The starting design was a helical minibinder of 93 residues, modelled with its second and third helices lying against a DUF2442 domain-containing protein from Streptomyces.

Target sequence: MEHAPIVVHRIAPSGGRRVTIRVGGTETVLGVAHKDADLIEFLRRVELPDPDELVFGDSTAIEWQADGPHVYEAEDEPPPADLP

Starting binder sequence: NARALREIRRFLREFPTLKREVAAAEAANDLERAEHKVIGFGLFLWLLIESLRRRGALDDPEVLRAAERMAREIRGWLGRALQRIRRRMRAQQ

Predicted complex (target, then binder):
Amino acid sequence: MEHAPIVVHRIAPSGGRRVTIRVGGTETVLGVAHKDADLIEFLRRVELPDPDELVFGDSTAIEWQADGPHVYEAEDEPPPADLP
Amino acid sequence: NARALREIRRFLREFPTLKREVAAAEAANDLERAEHKVIGFGLFLWLLIESLRRRGALDDPEVLRAAERMAREIRGWLGRALQRIRRRMRAQQ
Repeated sequence: MEHAPIVVHRIAPSGGRRVTIRVGGTETVLGVAHKDADLIEFLRRVELPDPDELVFGDSTAIEWQADGPHVYEAEDEPPPADLP
Repeated sequence: NARALREIRRFLREFPTLKREVAAAEAANDLERAEHKVIGFGLFLWLLIESLRRRGALDDPEVLRAAERMAREIRGWLGRALQRIRRRMRAQQ
């Protein structure tokens, strides 16, 4: 059973999502994406045609792990309860 | 299904050109370019196979066998090429 070749990992504590490619039985880190444009640029650098179509078309070639697609920041923390 | 076999044959014909381009990049010590070419071709292979699957072309045993032979050959080479390129990149640090 074949896994998606492009993996967008969970949102890191420092923000952003690590992007890796699985090709030929090996995993290659492309970078940390903070927005869709970063992911598109990583894919463009490896000469993928129309990477924006893959990213915005929710292609099955991209696996968005743990967090949803197109999200690169953790949810804002609610203000701390200020109780006496 | 004749179209599917033509697509597989076309992809296989492009493979030697990729090998030459990767070798040329390695000879020029442009290891980042060599790595990018290998990764990109692997993605193209995946996309071709996924396209065949979505169209039902892999239901034809002849197409399935051709796609499996292509994938086995190309993925094996791509993996070995990536490992070779990365060892050189580390050695140059």

On binder helix 2, I39, L43 and W46 covered a largely hydrophobic stretch of the target that included P5, I6, I21, V46 and L48. Helix 3 rested L78 and L82 on target V23, with an arginine making polar contacts on either side. Every structure and effect described here came from computational prediction, and none was measured.

The first mutant, with the starting design as the incumbent, carried H36->D. This helix 2 histidine had leaned on target R45 and V46 and hydrogen-bonded to the R45 backbone. Predicted binding was reduced. The mutant could not be placed reliably on the target, but a carboxylate would plausibly be a poor partner for a backbone carbonyl or a valine.

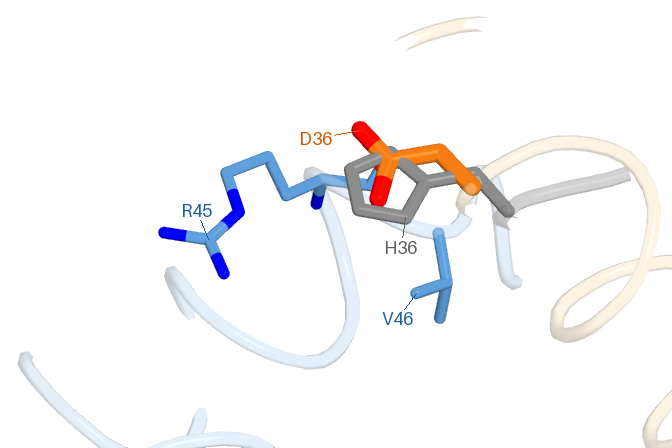
Binder H36->D beside target R45 and V46, with the old side chain in gray, the new one in orange and target residues in blue. Here and below, any dashes link polar atoms that lie close in one sampled model; the discussion ignores those that don't recur across predictions.

One turn along, I39->Y replaced an isoleucine nestled among target I21, T28 and V46. The substitution reduced predicted binding and left the pose uncertain. A tyrosine ring was probably too large for that space.

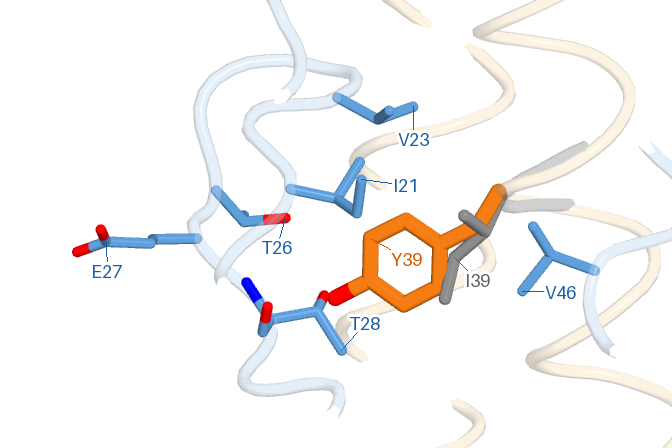
Binder I39->Y, laid onto the incumbent's pose, near target I21, T28 and V46.

L43->H altered the middle of helix 2, where the leucine touched target P5, I6, I21 and L48. Predicted binding was greatly reduced. No dependable arrangement emerged, though burying a polar ring among these nonpolar side chains would likely cost hydration and return little.

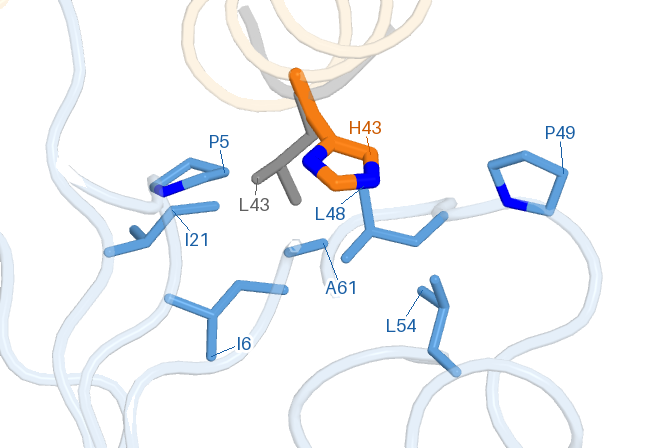
Binder L43->H among target P5, I6, I21 and L48.

On helix 3, R86->W exchanged an arginine that hydrogen-bonded to target T28. The result was reduced predicted binding, with no trustworthy pose to inspect. The bulky indole may have fitted poorly against this polar stretch of strand.

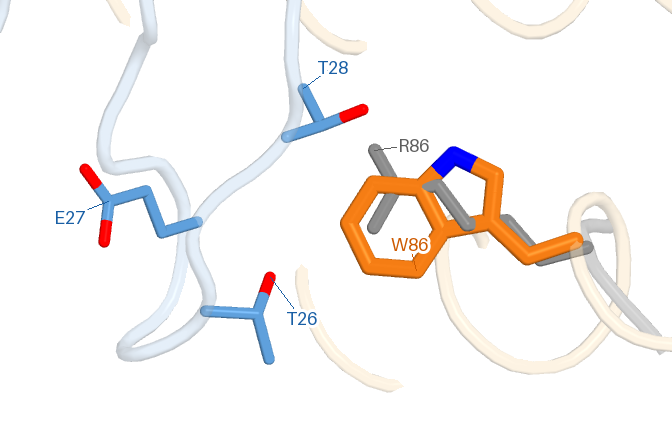
Binder R86->W beside target T26, E27 and T28.

W46->M replaced a tryptophan that lay against target P5 and A61 and donated a hydrogen bond to the backbone of target H3. Predicted binding was reduced, and the binder's placement became doubtful. A flexible methionine presumably could not reproduce the flat face that an aromatic ring offers a proline.

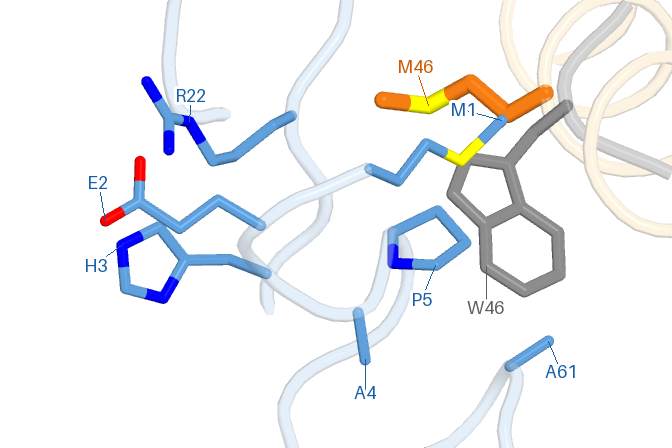
Binder W46->M near target H3, P5 and A61.

I85->V shortened a helix 3 residue that had no consistent contact with the target. Predicted binding was essentially unchanged. The valine made no lasting contact either, which probably explains the indifference, and the starting design remained the incumbent.

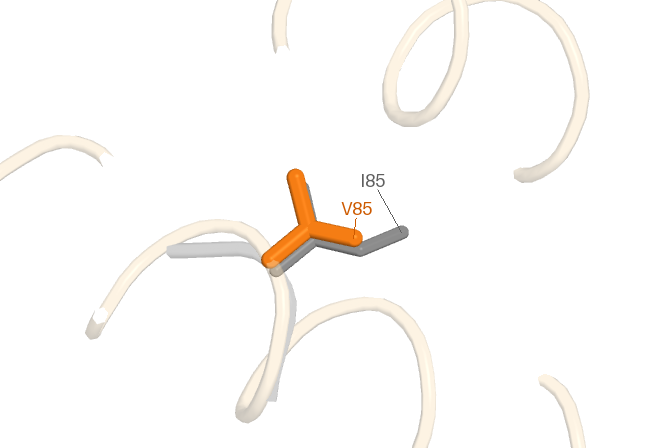
Binder I85->V, with no target residue close enough to be drawn.

L43->R put a charged side chain in place of the leucine facing target P5, I6, I21 and L48. This sharply reduced predicted binding. The pose was unreliable, but the likely penalty was that of stripping water from a charge in hydrophobic surroundings.

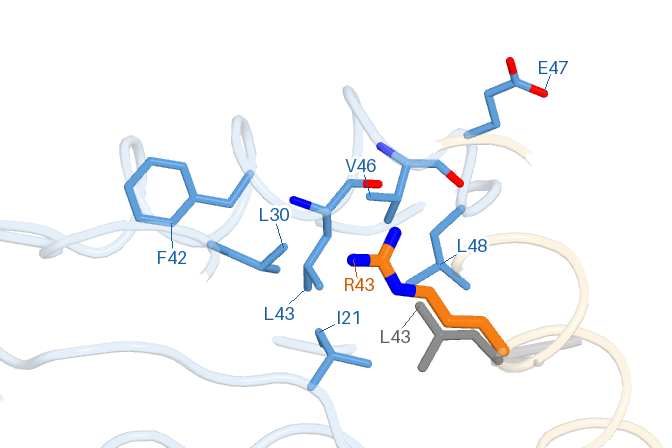
Binder L43->R, laid onto the incumbent's pose, near target I21, L30, V46 and L48.

R75->N changed the helix 3 arginine that formed a salt bridge with target E2. Predicted binding was greatly improved, and this mutant became the incumbent. The salt bridge was gone, and the asparagine sat against target G24. Glycine leaves its backbone accessible, so a short side chain may have let the helix settle against that loop. A salt bridge near a chain end, where water competes for both charges, can be worth less than it looks.

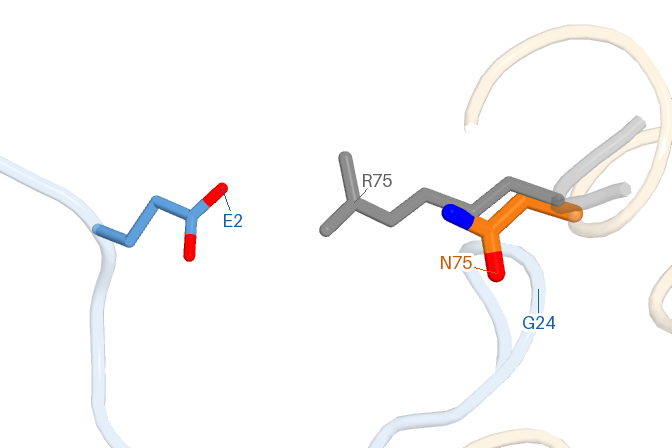
Binder R75->N with target E2 and G24.

With N75 carried forward, L43->W enlarged the leucine that contacted target P5, I6, I21 and L48. Predicted binding was reduced. The tryptophan reached target P49, L54 and A61 but let go of I21. Elsewhere, binder L82 met target T28 and binder Q83 hydrogen-bonded to target T26, while binder K37 lost a salt bridge to target E47. The large ring seems to have shifted the binder, so that wider contact did not mean a better fit.

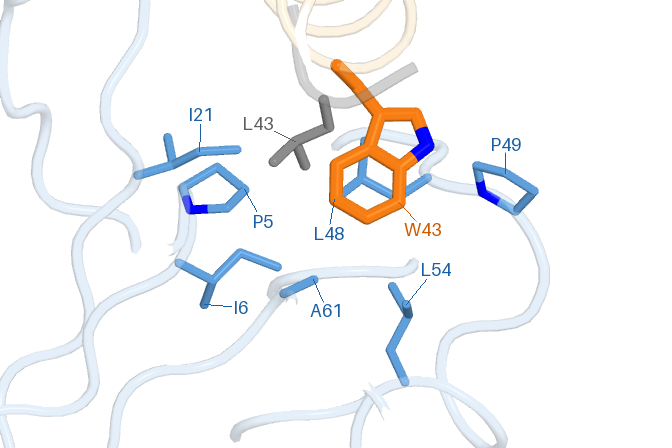
Binder L43->W among target P5, I6, I21, L48, P49, L54 and A61.

L47->I rearranged a helix 2 leucine that only grazed target L48, L54 and A61. The mutant showed reduced predicted binding, and its isoleucine kept no regular contact with the target. Such light contacts hardly explain the result, although branching next to the backbone also makes isoleucine less comfortable in a helix.

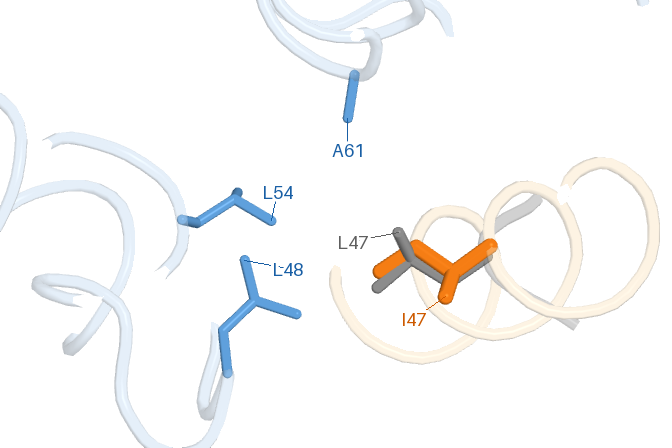
Binder L47->I near target L48, L54 and A61.

R86->H replaced an arginine that, in the incumbent, lay against target T28 and hydrogen-bonded to it and to the backbone of target E27. Predicted binding improved, so H86 joined N75 in the incumbent. The histidine gave up E27 but kept the packing and hydrogen bond with T28, and binder Q83 gained a hydrogen bond to target T26. A compact polar ring may suit this strand better than either a long arginine or a broad tryptophan.

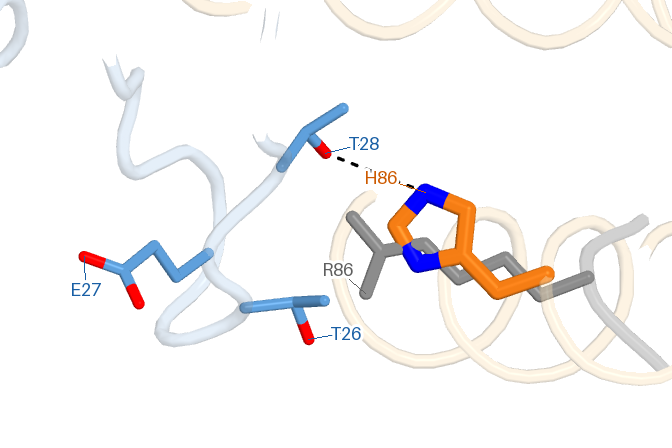
Binder R86->H beside target T26, E27 and T28.

I39->V trimmed the isoleucine seated among target I21, T28 and V46. Predicted binding stayed about the same, and the substitution was not kept. Valine reached the same partners, suggesting that this site accepted a slightly smaller aliphatic group more readily than the larger tyrosine.

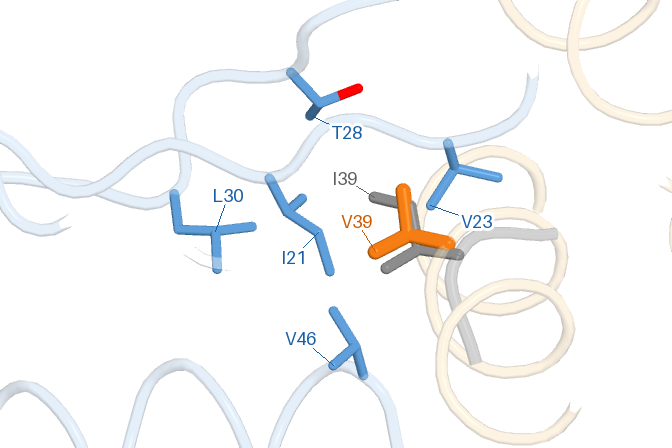
Binder I39->V among target I21, T28 and V46.

F44->R exchanged a helix 2 phenylalanine resting on target P49. This improved predicted binding, and the incumbent now carried R44, N75 and H86. The arginine still lay against P49, so the contacts alone did not explain the gain. Its positive charge may have complemented the acidic target, whose E47 was nearby, but no salt bridge from R44 appeared.

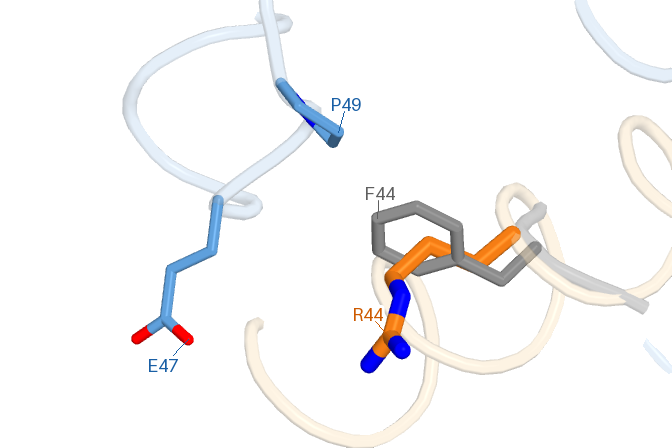
Binder F44->R beside target E47 and P49.

N75->D placed a negative charge on the residue adjoining target G24. Predicted binding was effectively unchanged, and N75 stayed. The aspartate hydrogen-bonded to the G24 backbone and touched target M1. Because asparagine and aspartate performed alike, their advantage probably lay in being short, or in removing the arginine, more than in any particular bond.

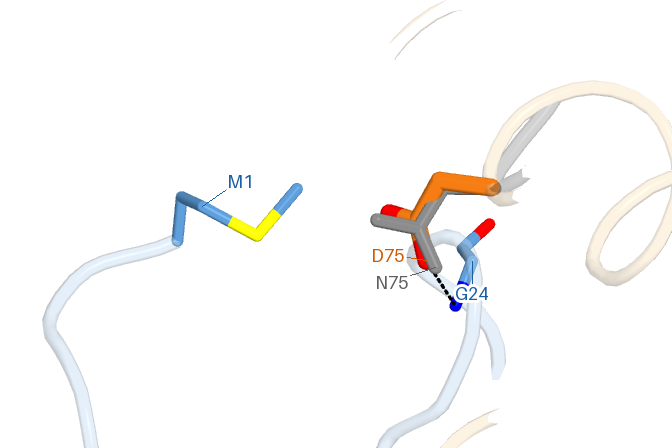
Binder N75->D with target M1 and G24.

L82->N put an amide where a helix 3 leucine had covered target V23 and T26. A large reduction in predicted binding followed. The asparagine hydrogen-bonded to T26, but neither it nor binder L78 held on to V23. Binder E35 also lost contact with target T28, and binder W46 lost its bond to the target H3 backbone. Losses across both helices suggest that the leucine's hydrophobic contact helped seat the whole binder.

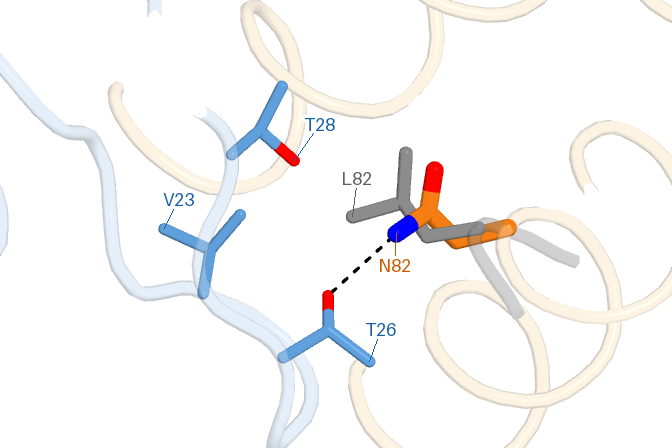
Binder L82->N near target V23, T26 and T28.

W46->H substituted a smaller ring for the tryptophan, which by now touched target P5, T60 and A61 and bonded to the H3 backbone. There was no appreciable change in predicted binding, and W46 was retained. Histidine stayed against P5 and A61 without the hydrogen bond or the T60 contact. Set beside the methionine mutant, this pointed to the flat ring as the useful feature.

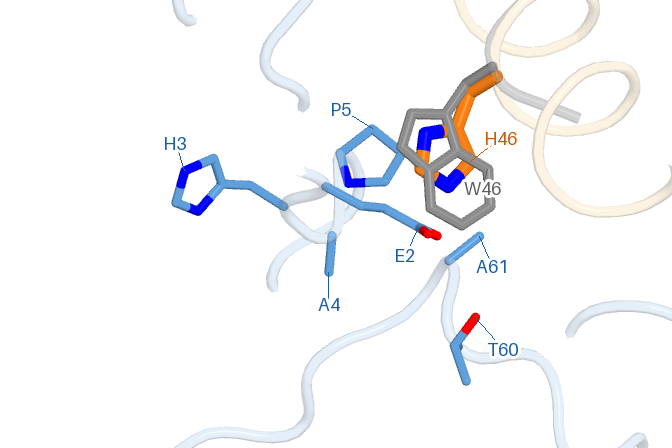
Binder W46->H near target H3, P5, T60 and A61.

W46->R replaced the same tryptophan, with its contacts to target H3, P5, T60 and A61. Predicted binding was strongly reduced. The arginine hydrogen-bonded to the backbones of target H3 and R22 and still touched P5, but it left T60 and A61, and binder H86 lost its hydrogen bond to target T28. Backbone bonds apparently could not compensate for losing a ring that spanned P5 and A61.

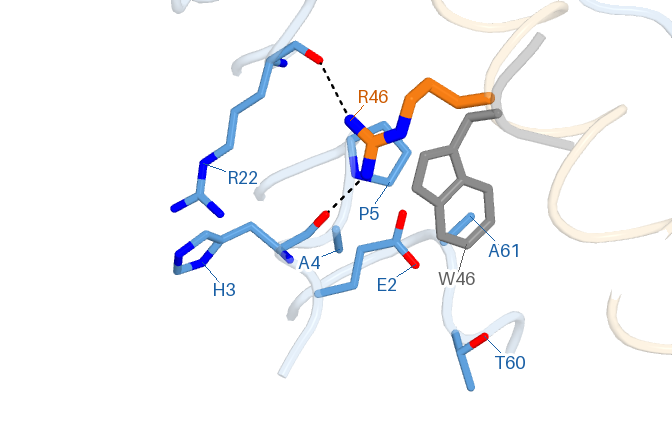
Binder W46->R near target H3, P5, R22, T60 and A61.

H36->R lengthened the residue that rested on target R45 and V46 and bonded to the R45 backbone. Predicted binding held roughly level, so H36 remained. The arginine touched both residues without making the hydrogen bond. That bond therefore looked dispensable, and the earlier aspartate more likely suffered from its negative charge or short reach.

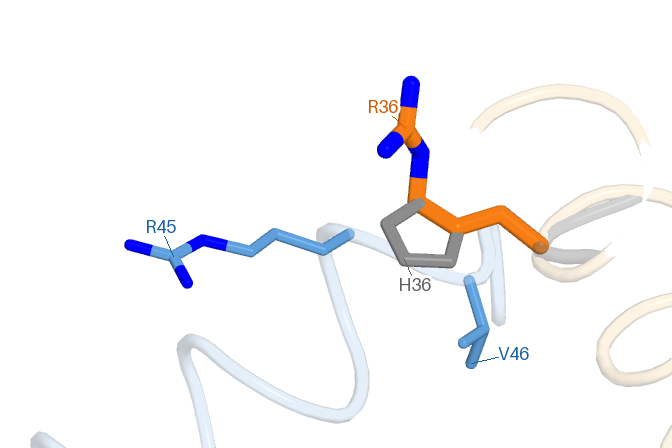
Binder H36->R beside target R45 and V46.

I39->V was made again, now alongside binder R44, with the isoleucine still contacting target I21, T28 and V46. Predicted binding was once more about unchanged. Valine preserved those contacts, consistent with the extra carbon contributing little, and the incumbent kept I39.

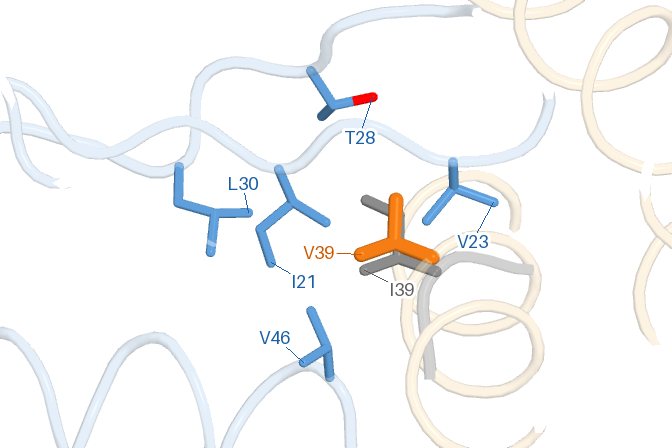
Binder I39->V with target I21, V23, T28, L30 and V46.

The best design of the series combined F44->R, R75->N and R86->H. Its interface was confidently modelled, and its predicted binding was greatly improved over that of the starting design.

Final binder sequence: NARALREIRRFLREFPTLKREVAAAEAANDLERAEHKVIGFGLRLWLLIESLRRRGALDDPEVLRAAERMAREINGWLGRALQRIHRRMRAQQ

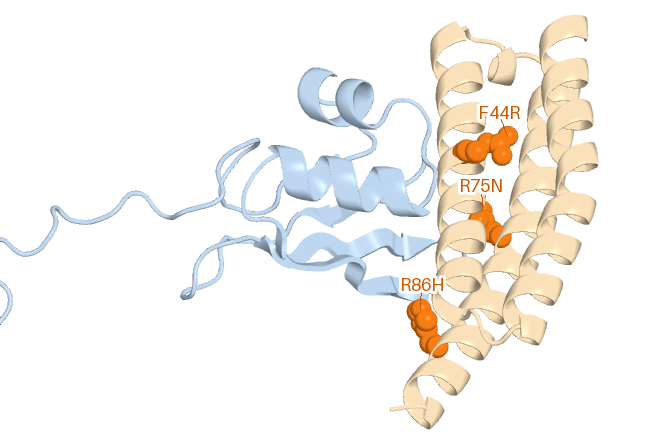
The whole final complex, with the target in pale blue, the binder in pale orange and the substituted side chains R44, N75 and H86 as orange spheres.

Against this target, the predictions favored a closely fitted hydrophobic center. That meant leucine at binder position 43 against target P5, I6, I21 and L48, leucine at 82 over target V23, and isoleucine or valine at 39 between target I21, T28 and V46. Binder position 46 did best with a tryptophan or histidine ring on target P5 and A61, and leucine was preferred to isoleucine at 47.

Around that center, they favored polar binder residues: a short asparagine or aspartate at 75 beside target G24, histidine at 86 on target T28, arginine at 44 by target P49, and histidine or arginine at 36 against target R45 and V46. The binder choices to avoid, by these predictions, were polar or charged side chains at 43 and 82, large aromatics at 39, 43 and 86, methionine or arginine at 46, aspartate at 36 and arginine at 75.